Substitutions in an antibody Fv against a Rhizobacter BLUF domain-containing protein

A surface that mixes carboxylates with exposed aromatic rings and open stretches of backbone poses an awkward problem, because a binder that covers the greasy parts also takes water away from their polar neighbours. The site considered here, on a BLUF domain-containing protein from Rhizobacter sp., was such a surface, and the binder was an antibody Fv. All the structures and outcomes below were computed predictions, and none was measured in an experiment.

The target sequence: MSATDLVSCVLWVSWLAPETSLSVVKDIWQTSRQRNATLGLTGAVIFDGERFCELLEGPVLDISAVYRDVEADARHTGLRVLHISTGGAPRRQKQWCSGYCDASALDIFFDEAGLQGDAAASAFFELLPRCDLSP

The starting Fv: VH: EVKLQESGGGLVQPGGSLKLSCATSGFTYSNKRMYWVRQTPEKRLEWVAYIHYYEGITYYPDTVKGRFTISRDNAKNTLYLQMSRLKSEDTAMYYCARRNRSNALEYWGQGTTVTVSS VL: DIVLTQSPSSLSASLGDTITITCHASQNFFWGSSWYQQKPGNIPKLLIYKTTNLHTGVPSRFSGSGSGTGFTLTISSLQPEDIATYYCQQSFGYQLTFGGGTKLEIK

Backbone model:
């Protein structure tokens, strides 16, 4: 978990599905926290009340398996990958955290000139201190 | 100048239907989050529908889910509320409102009255 | 579900007074509280959003505060035009919950 080694990284965004209750968001995160801790995945997910933005760090095969589950999850829609890095990046988070941000904080990832690539990853890490995160 | 103007209210019997409209002007409508909010005769405020600017994203409270449908026409800068199977409890002044970036309703329309009388 | 309890339901005060109106929420949420003013015969108008921020054009005698599940609107130096019903609002994402309102009268 606490590795100084290089990791793979994925950053993605999505929308809460119209049929999904807001009340399930905390339950989803509880399950994700346990899974990610077991797999040694770190990062964060943030929710602005209607949209998700998540970054995962760790071994590429574990990230890929988790991402497949994310793709199949009907509780969100409009999934879009903003950044993938296969090794070569230092691990930035000590654990996987979840939490909330301002309603407009994610606009930079969704606007017409929405960020992608390394710029998106950098913007995500700059956003985290302004979020209400829980380990 | 931001303007929101509702129309389409009226008197309807229980079980009936109405479609409300909200004409908007003075701002870029296509990227705004919009609500319908009602004020009951007892002066309570309740949200009844929400629509995001990303197509297909709408939400409703359980009290109206399945009976009300919010929609938008960005070409006409118009918000709609289709109400079906109306009940006496739906009697209220209906407002359209624009959400700001911090989950507050920064602009409200003038309202249109819906009366469901048995 | 969020329960939002607003008190008092009515309040009578003199010009120049400082008054407070409170809301208690069943849960604390990141997006905080908002406050609205509805003058007699008029539509609601936003006063304060995200607990402490004044909406454009709102006089500085209005202020908001809150911590945990308790939120307060304070009106200092009451003016005749402050006669209104005041509503608090809390949100969890798209879900909005409004308090029952506080009717302010000047005696």
């Amino acid at each position: 978990m606490s590795a100084t080694d290089l990791v793979s990284c994925v950053l993605w965004v999505s929308w809460l599905a119209p049929e999904t209750s807001l009340s399930v968001v905390k339950d989803i995160w509880q399950t994700s926290r346990q899974r990610n801790a077991t797999l040694g995945l770190t990062g964060a997910v943030i929710f602005d009340g209607e949209r998700f933005c998540e970054l995962l760090e760790g071994p590429v095969l574990d990230i890929s398996a988790v991402y497949r589950d994310v793709e199949a999850d009907a509780r969100h829609t409009g999934l879009r990958v903003l950044h993938i890095s296969t090794g070569g990046a230092p691990r930035r988070q000590k654990q996987w955290c979840s939490g909330y941000c301002d309603a407009s904080a994610l606009d930079i990832f969704f606007d017409e000139a929405g960020l992608q690539g390394d710029a998106a990853a950098s913007a995500f890490f700059e956003l985290l201190p302004r979020c209400d995160l829980s380990p | 100048e931001v303007k929101l103007q509702e129309s389409g209210g009226g008197l309807v019997q229980p079980g009936g239907s109405l479609k409300l409209s909200c004409a908007t002007s003075g701002f870029t409508y296509s990227n705004k989050r919009m609500y319908w909010v009602r004020q009951t005769p007892e002066k309570r405020l309740e949200w009844v529908a929400y629509i995001h600017y990303y197509e297909g994203i709408t939400y409703y409270p359980d009290t109206v889910k399945g009976r009300f449908t919010i929609s938008r026409d960005n070409a006409k800068n118009t918000l709609y509320l289709q109400m079906s199977r109306l009940k006496s409890e739906d009697t209220a002044m209906y407002y359209c409102a624009r959400r700001n970036r911090s989950n507050a309703l920064e602009y409200w329309g003038q309202g249109t009255t819906v009366t469901v009388s048995s | 579900d969020i329960v939002l309890t607003q008190s008092p339901s009515s309040l009578s005060a003199s010009l120049g007074d400082t008054i407070t109106i409170t809301c208690h929420a069943s849960q604390n949420f990141f997006w905080g509280s908002s406050w609205y003013q509805q003058k007699p015969g008029n539509i609601p108008k936003l006063l304060i959003y995200k607990t402490t921020n004044l909406h454009t054009g709102v006089p500085s005698r209005f202020s908001g505060s809150g911590s945990g599940t308790g939120f307060t609107l304070t009106i200092s130096s009451l003016q005749p035009e402050d006669i209104a019903t005041y509503y608090c609002q809390q949100s969890f994402g798209y879900q909005l919950t409004f308090g029952g309102g506080t009717k302010l009268e000047i005696k």

Numbering is sequential along each chain and follows no antibody scheme. Binder residues carry VH or VL, and residues without a prefix belong to the target. Each trial was built on and compared with the best design so far, the incumbent.

The first trial was VH T58→M, in CDR-H2, where the threonine only grazed P18 in a target loop. The variant was predicted to be a weaker binder than the incumbent and was dropped. It gave no reliable pose, and so marginal a contact hardly explained the loss. The β-branched threonine may have mattered more to the antibody's own local structure.

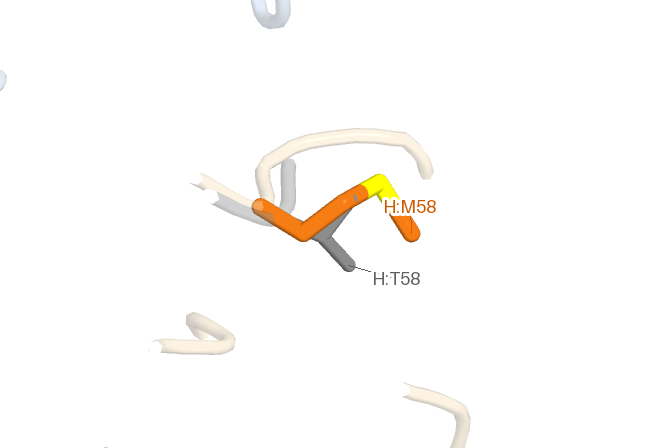
VH T58→M, with the old side chain gray and the new one orange; target residues, blue in the close-ups, were too distant to be drawn here. Here and below, any dashes link polar atoms that lie close in one sampled model; the discussion ignores those that don't recur across predictions.

The second trial, VH G56→Y, replaced a glycine in the same loop that also lay just within reach of P18. Predicted binding weakened relative to the incumbent, so the glycine stayed. The complex could not be modelled with confidence. Glycine permits turn conformations that are costly for other residues, and a tyrosine may have strained the loop.

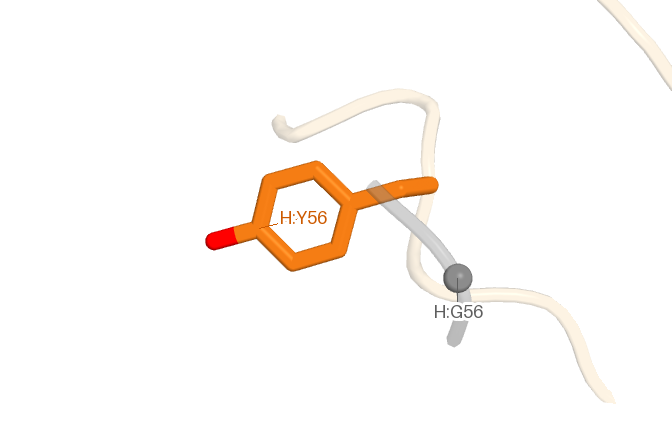
VH G56→Y, with no target residue near enough to be drawn.

In CDR-L3, VL G93→I put a branched side chain on a glycine that lightly brushed L22 and G49. This Fv was expected to bind more loosely than the incumbent and was set aside. No trustworthy pose emerged, so crowding against the target was only a plausible explanation.

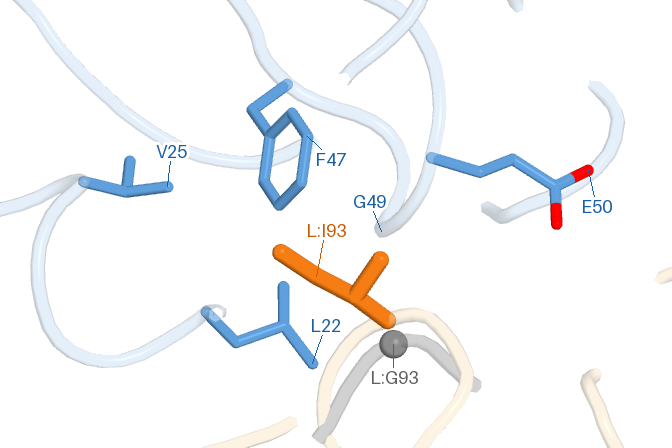
VL G93→I, laid onto the earlier design's pose, with target residues L22, V25, F47, G49 and E50.

VL G93→Q placed a flexible, polar side chain at that same spot beside L22 and G49. In the model, binding moved downward from the incumbent, and the glycine was kept. Again the pose was uncertain. Since two such different side chains both lost ground, I inferred that the position either lacked room or needed glycine's backbone freedom.

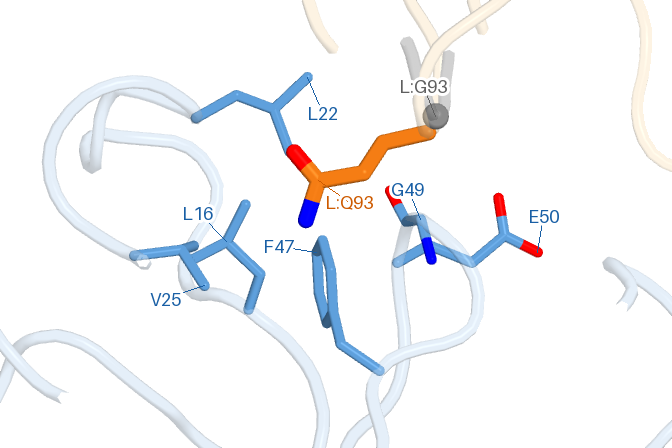
VL G93→Q, laid onto the earlier design's pose, with target residues L16, L22, V25, F47, G49 and E50.

VL T51→A trimmed a CDR-L2 threonine that had no persistent contact with the target. The modelled complex appeared less stable than the incumbent's, and the substitution was not kept. There was no dependable pose, and the contacts offered no explanation. One possibility was an indirect effect on the adjacent VL K50, which formed a salt bridge with D102.

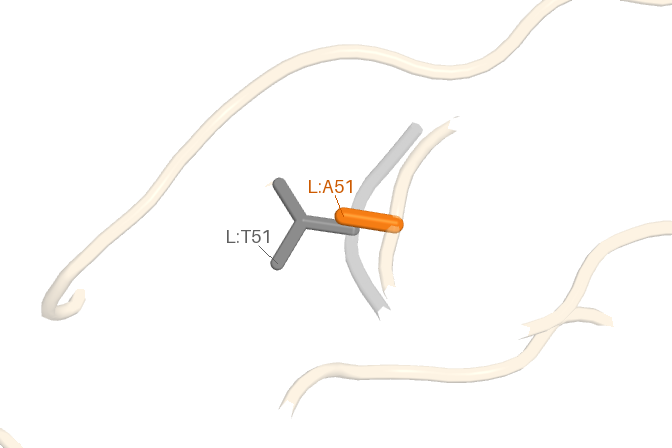
VL T51→A, with no target residue close enough to show.

VH R99→L exchanged a CDR-H3 arginine, salt-bridged to E50, for a hydrocarbon side chain. The variant came out as a weaker predicted binder than the incumbent, and the arginine remained. Although the variant could not be placed confidently, leucine had no means of pairing with a carboxylate. E50 was also engaged by VH R33, VH Y50 and VH H52, so the substitution probably removed a countercharge from a closely knit polar cluster.

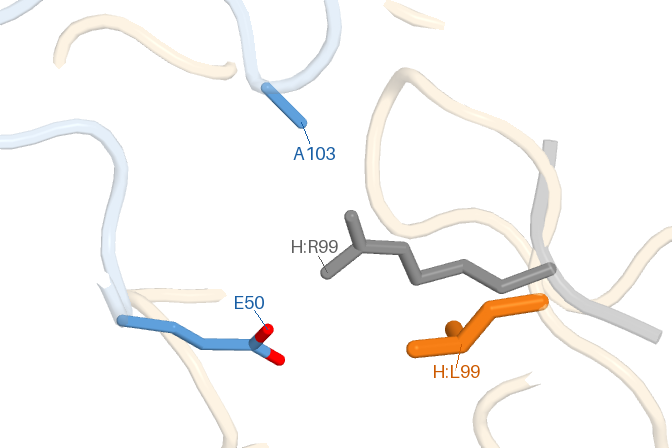
VH R99→L, with target residues E50 and A103.

Further along CDR-H3, VH R101→Y replaced an arginine that rested against S104. Predicted binding was essentially unchanged, and the incumbent kept its place. The tyrosine lay against S104 too, which suggested that in this background a ring could supply the contact about as well as the long arm of arginine.

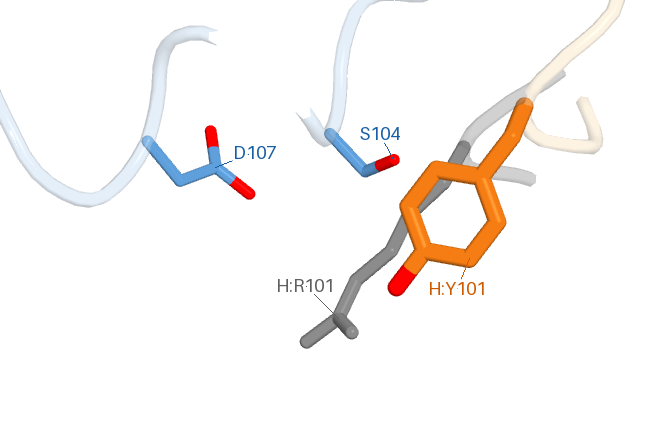
VH R101→Y, with target residues S104 and D107.

VL F30→R changed a CDR-L1 phenylalanine that lay across Y100, C101, D102 and D132. The variant was predicted to bind far more tightly and became the incumbent. The arginine preserved the packing against Y100, C101 and D102, while adding a salt bridge to D102 and a hydrogen bond to the backbone of R130. The likely reason for the gain was that its aliphatic stem still covered the surface while its charged tip suited an acidic patch.

The interface also shifted elsewhere. VH R33 and VH R99 gained hydrogen bonds to S104, and VH Y53 gained one to D107. Meanwhile VH R99 lost its salt bridge with E50, VH H52 its packing against E50, and VL F92 its contact with Y100.

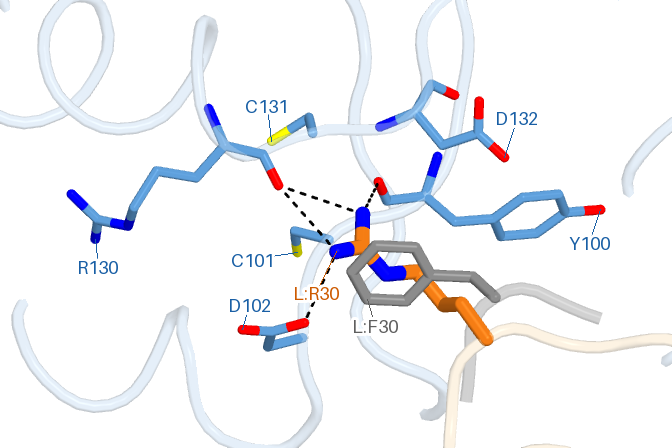
VL F30→R, with target residues Y100, C101, D102, R130, C131 and D132.

VL R30→L then swapped that arginine, with its links to D102 and the R130 backbone, for an uncharged aliphatic residue. Computed binding moved sharply downward from the incumbent, so the arginine was carried forward. Leucine still touched Y100 and C101 but no longer engaged D102 or R130. The new VH hydrogen bonds to S104 and D107 disappeared as well, though VH Y50 gained packing against E50. With both phenylalanine and leucine far behind arginine, the guanidinium group seemed to be what distinguished it.

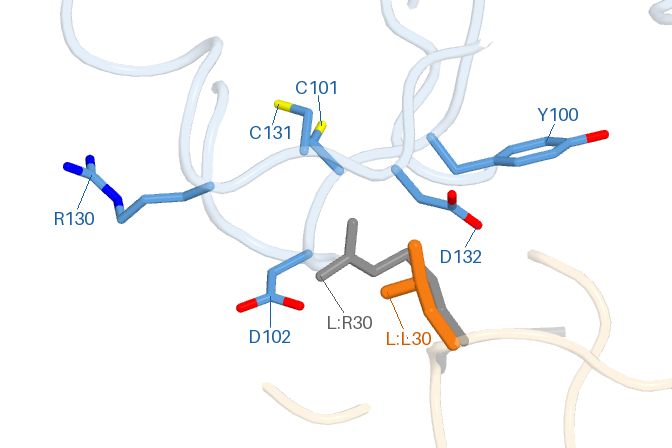
VL R30→L, with target residues Y100 to D102 and R130 to D132.

VH N103→F enlarged a CDR-H3 asparagine that made only glancing contact with A103. The predicted complex appeared more stable, and this variant took over as incumbent. The ring settled against G49 and A103, small loop residues that leave a flat side chain room to approach, and it probably filled space that asparagine had left open. Elsewhere, VH R99 recovered its salt bridge with E50 and VH Y50 packed against that glutamate, while hydrogen bonds were lost from VH R33 to S104 and from VH R101 to the S104 backbone.

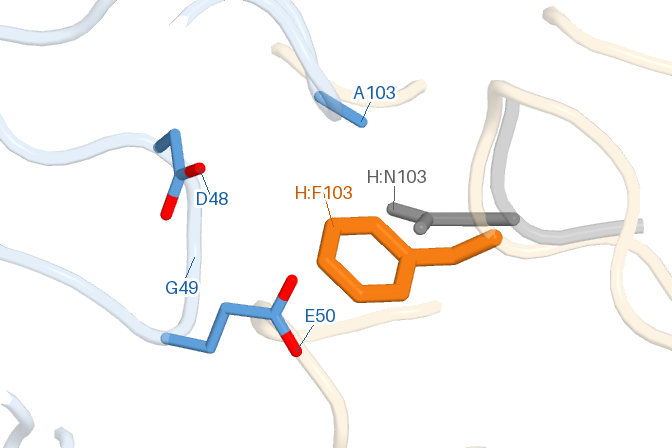
VH N103→F, with target residues D48, G49, E50 and A103.

VH Y53→W replaced the CDR-H2 tyrosine that was hydrogen-bonded to D107, in a target helix. The result was a stronger predicted binder, which became the new incumbent. Tryptophan gave up the hydrogen bond and lay against F110 and D111 instead. Broader packing apparently outweighed the polar contact, perhaps because D107 still had a partner in VH R33.

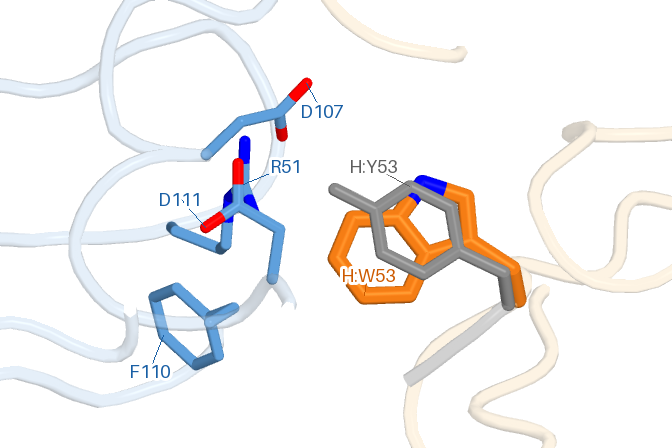
VH Y53→W, with target residues R51, D107, F110 and D111.

VH I57→L moved the branch point of a CDR-H2 side chain that leaned on W15, in a target strand. Binding was predicted to weaken relative to the incumbent, and isoleucine was retained. Leucine still met W15, and VL R30 even gained packing against D132, so the contacts did not account for the result. A subtle difference in shape or backbone preference may have been responsible.

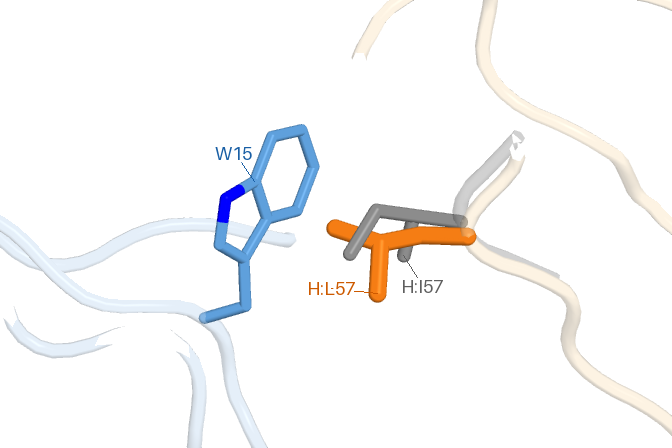
VH I57→L, with target residue W15.

VL W31→I replaced a CDR-L1 tryptophan that spread over F47, D48, G49, Y100 and A103 and formed a hydrogen bond with the backbone of C101. The variant was expected to bind far more loosely than the incumbent and was discarded. It yielded no credible pose. Isoleucine is hydrophobic, but it presumably could not stand in for the broad face of an indole or for its hydrogen bond donor.

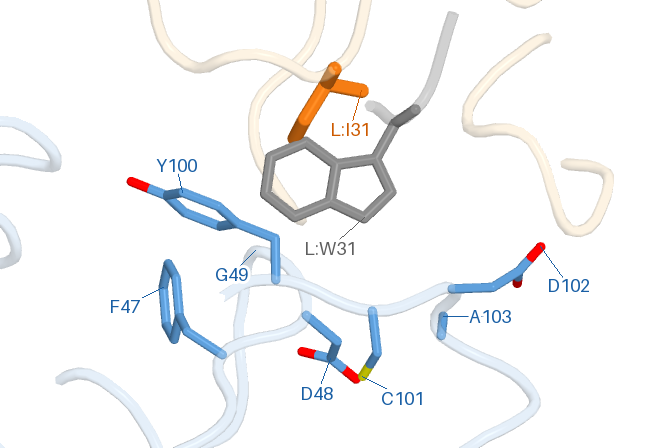
VL W31→I, with target residues F47 to G49 and Y100 to A103.

VH R101→L altered an arginine that by this stage packed against S104, hydrogen-bonded to it through its own backbone, and formed a salt bridge with D107. Modelled binding moved downward, leaving the incumbent in place. Leucine only skimmed A103 and S104, although VL Y94 picked up contact with L16. Because uncharged tyrosine had been tolerated earlier, lost packing on S104 seemed at least as likely a cause as lost charge, with the caveat that the two trials had different backgrounds.

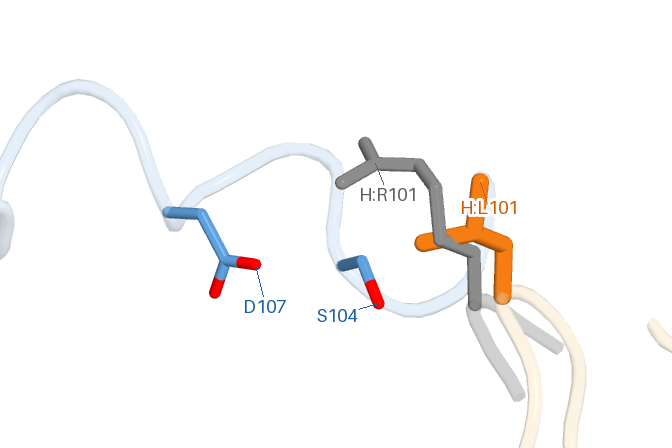
VH R101→L, with target residues S104 and D107.

VL W31→D put a short carboxylate in place of the indole that spanned the target segments around G49 and Y100. The computed complex appeared far less stable than the incumbent's, and the tryptophan stayed. Aspartate scarcely reached A103, and packing was also lost between VH R101 and S104 and between VL F92 and S23. Repulsion from D48 or D102 may have contributed, but since neutral isoleucine also fared very poorly, loss of the indole was the simpler explanation.

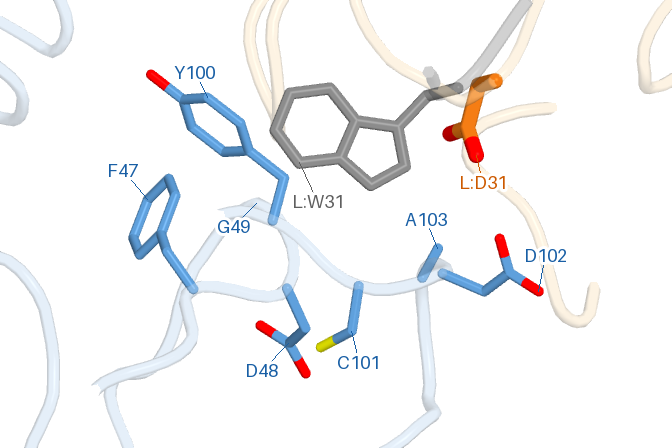
VL W31→D, with target residues F47 to G49 and Y100 to A103.

VH Y54→N shortened a CDR-H2 tyrosine that touched both W15 and F110. The variant was a weaker predicted binder than the incumbent and was not adopted. Asparagine kept contact with F110 but lost W15, suggesting that it took a larger side chain to bridge the two rings. VH H52 also lost its hydrogen bond to E50 and VL F92 its contact with S23, while VL R30 gained packing against D132.

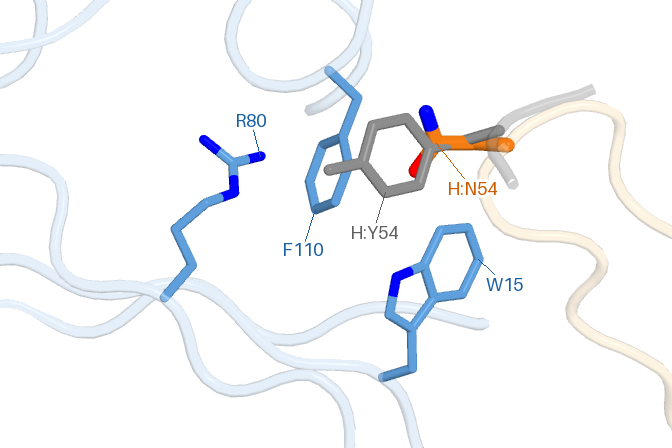
VH Y54→N, with target residues W15, R80 and F110.

The best design of the series therefore carried VH Y53→W/VH N103→F/VL F30→R. It ranked far above the start in predicted binding, and its interface was modelled with confidence.

The final Fv: VH: EVKLQESGGGLVQPGGSLKLSCATSGFTYSNKRMYWVRQTPEKRLEWVAYIHWYEGITYYPDTVKGRFTISRDNAKNTLYLQMSRLKSEDTAMYYCARRNRSFALEYWGQGTTVTVSS VL: DIVLTQSPSSLSASLGDTITITCHASQNFRWGSSWYQQKPGNIPKLLIYKTTNLHTGVPSRFSGSGSGTGFTLTISSLQPEDIATYYCQQSFGYQLTFGGGTKLEIK

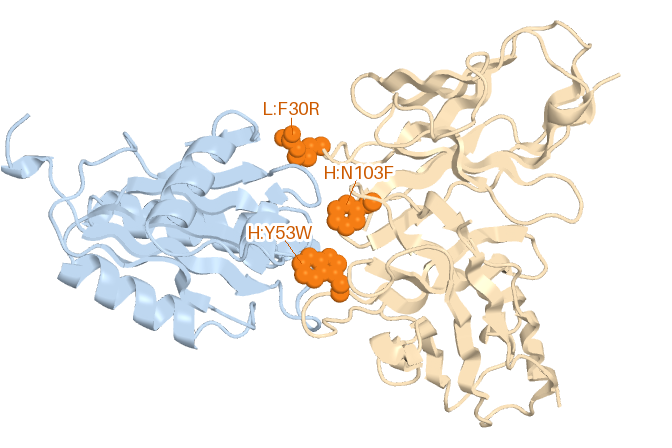
The whole final complex, with the target pale blue, the binder pale orange and the side chains that differ from the start as orange spheres.

Taken together, the predictions favored positive side chains opposite the target's carboxylates. The clearest case was arginine at VL 30, which in the final model paired with D102 and D132 and hydrogen-bonded to target backbone. Arginine was also preferred to leucine at VH 99, facing E50. VH R33 and VL K50 made further salt bridges, though neither was varied.

Between those charges, the predictions favored broad aromatic side chains: tryptophan at VL 31 across G49 and Y100, phenylalanine at VH 103 over G49 and A103, tryptophan at VH 53 against F110, and tyrosine at VH 54 spanning W15 and F110. VH 101 seemed to need a side chain large enough to rest on S104, and VH 57 did better with isoleucine than leucine. The changes to avoid, by these predictions, were replacing salt-bridging arginines with leucine, shrinking the aromatics at VL 31 and VH 54, adding bulk at VH G56 or VL G93, and treating VH T58 or VL T51 as free to change merely because they made little or no contact with the target.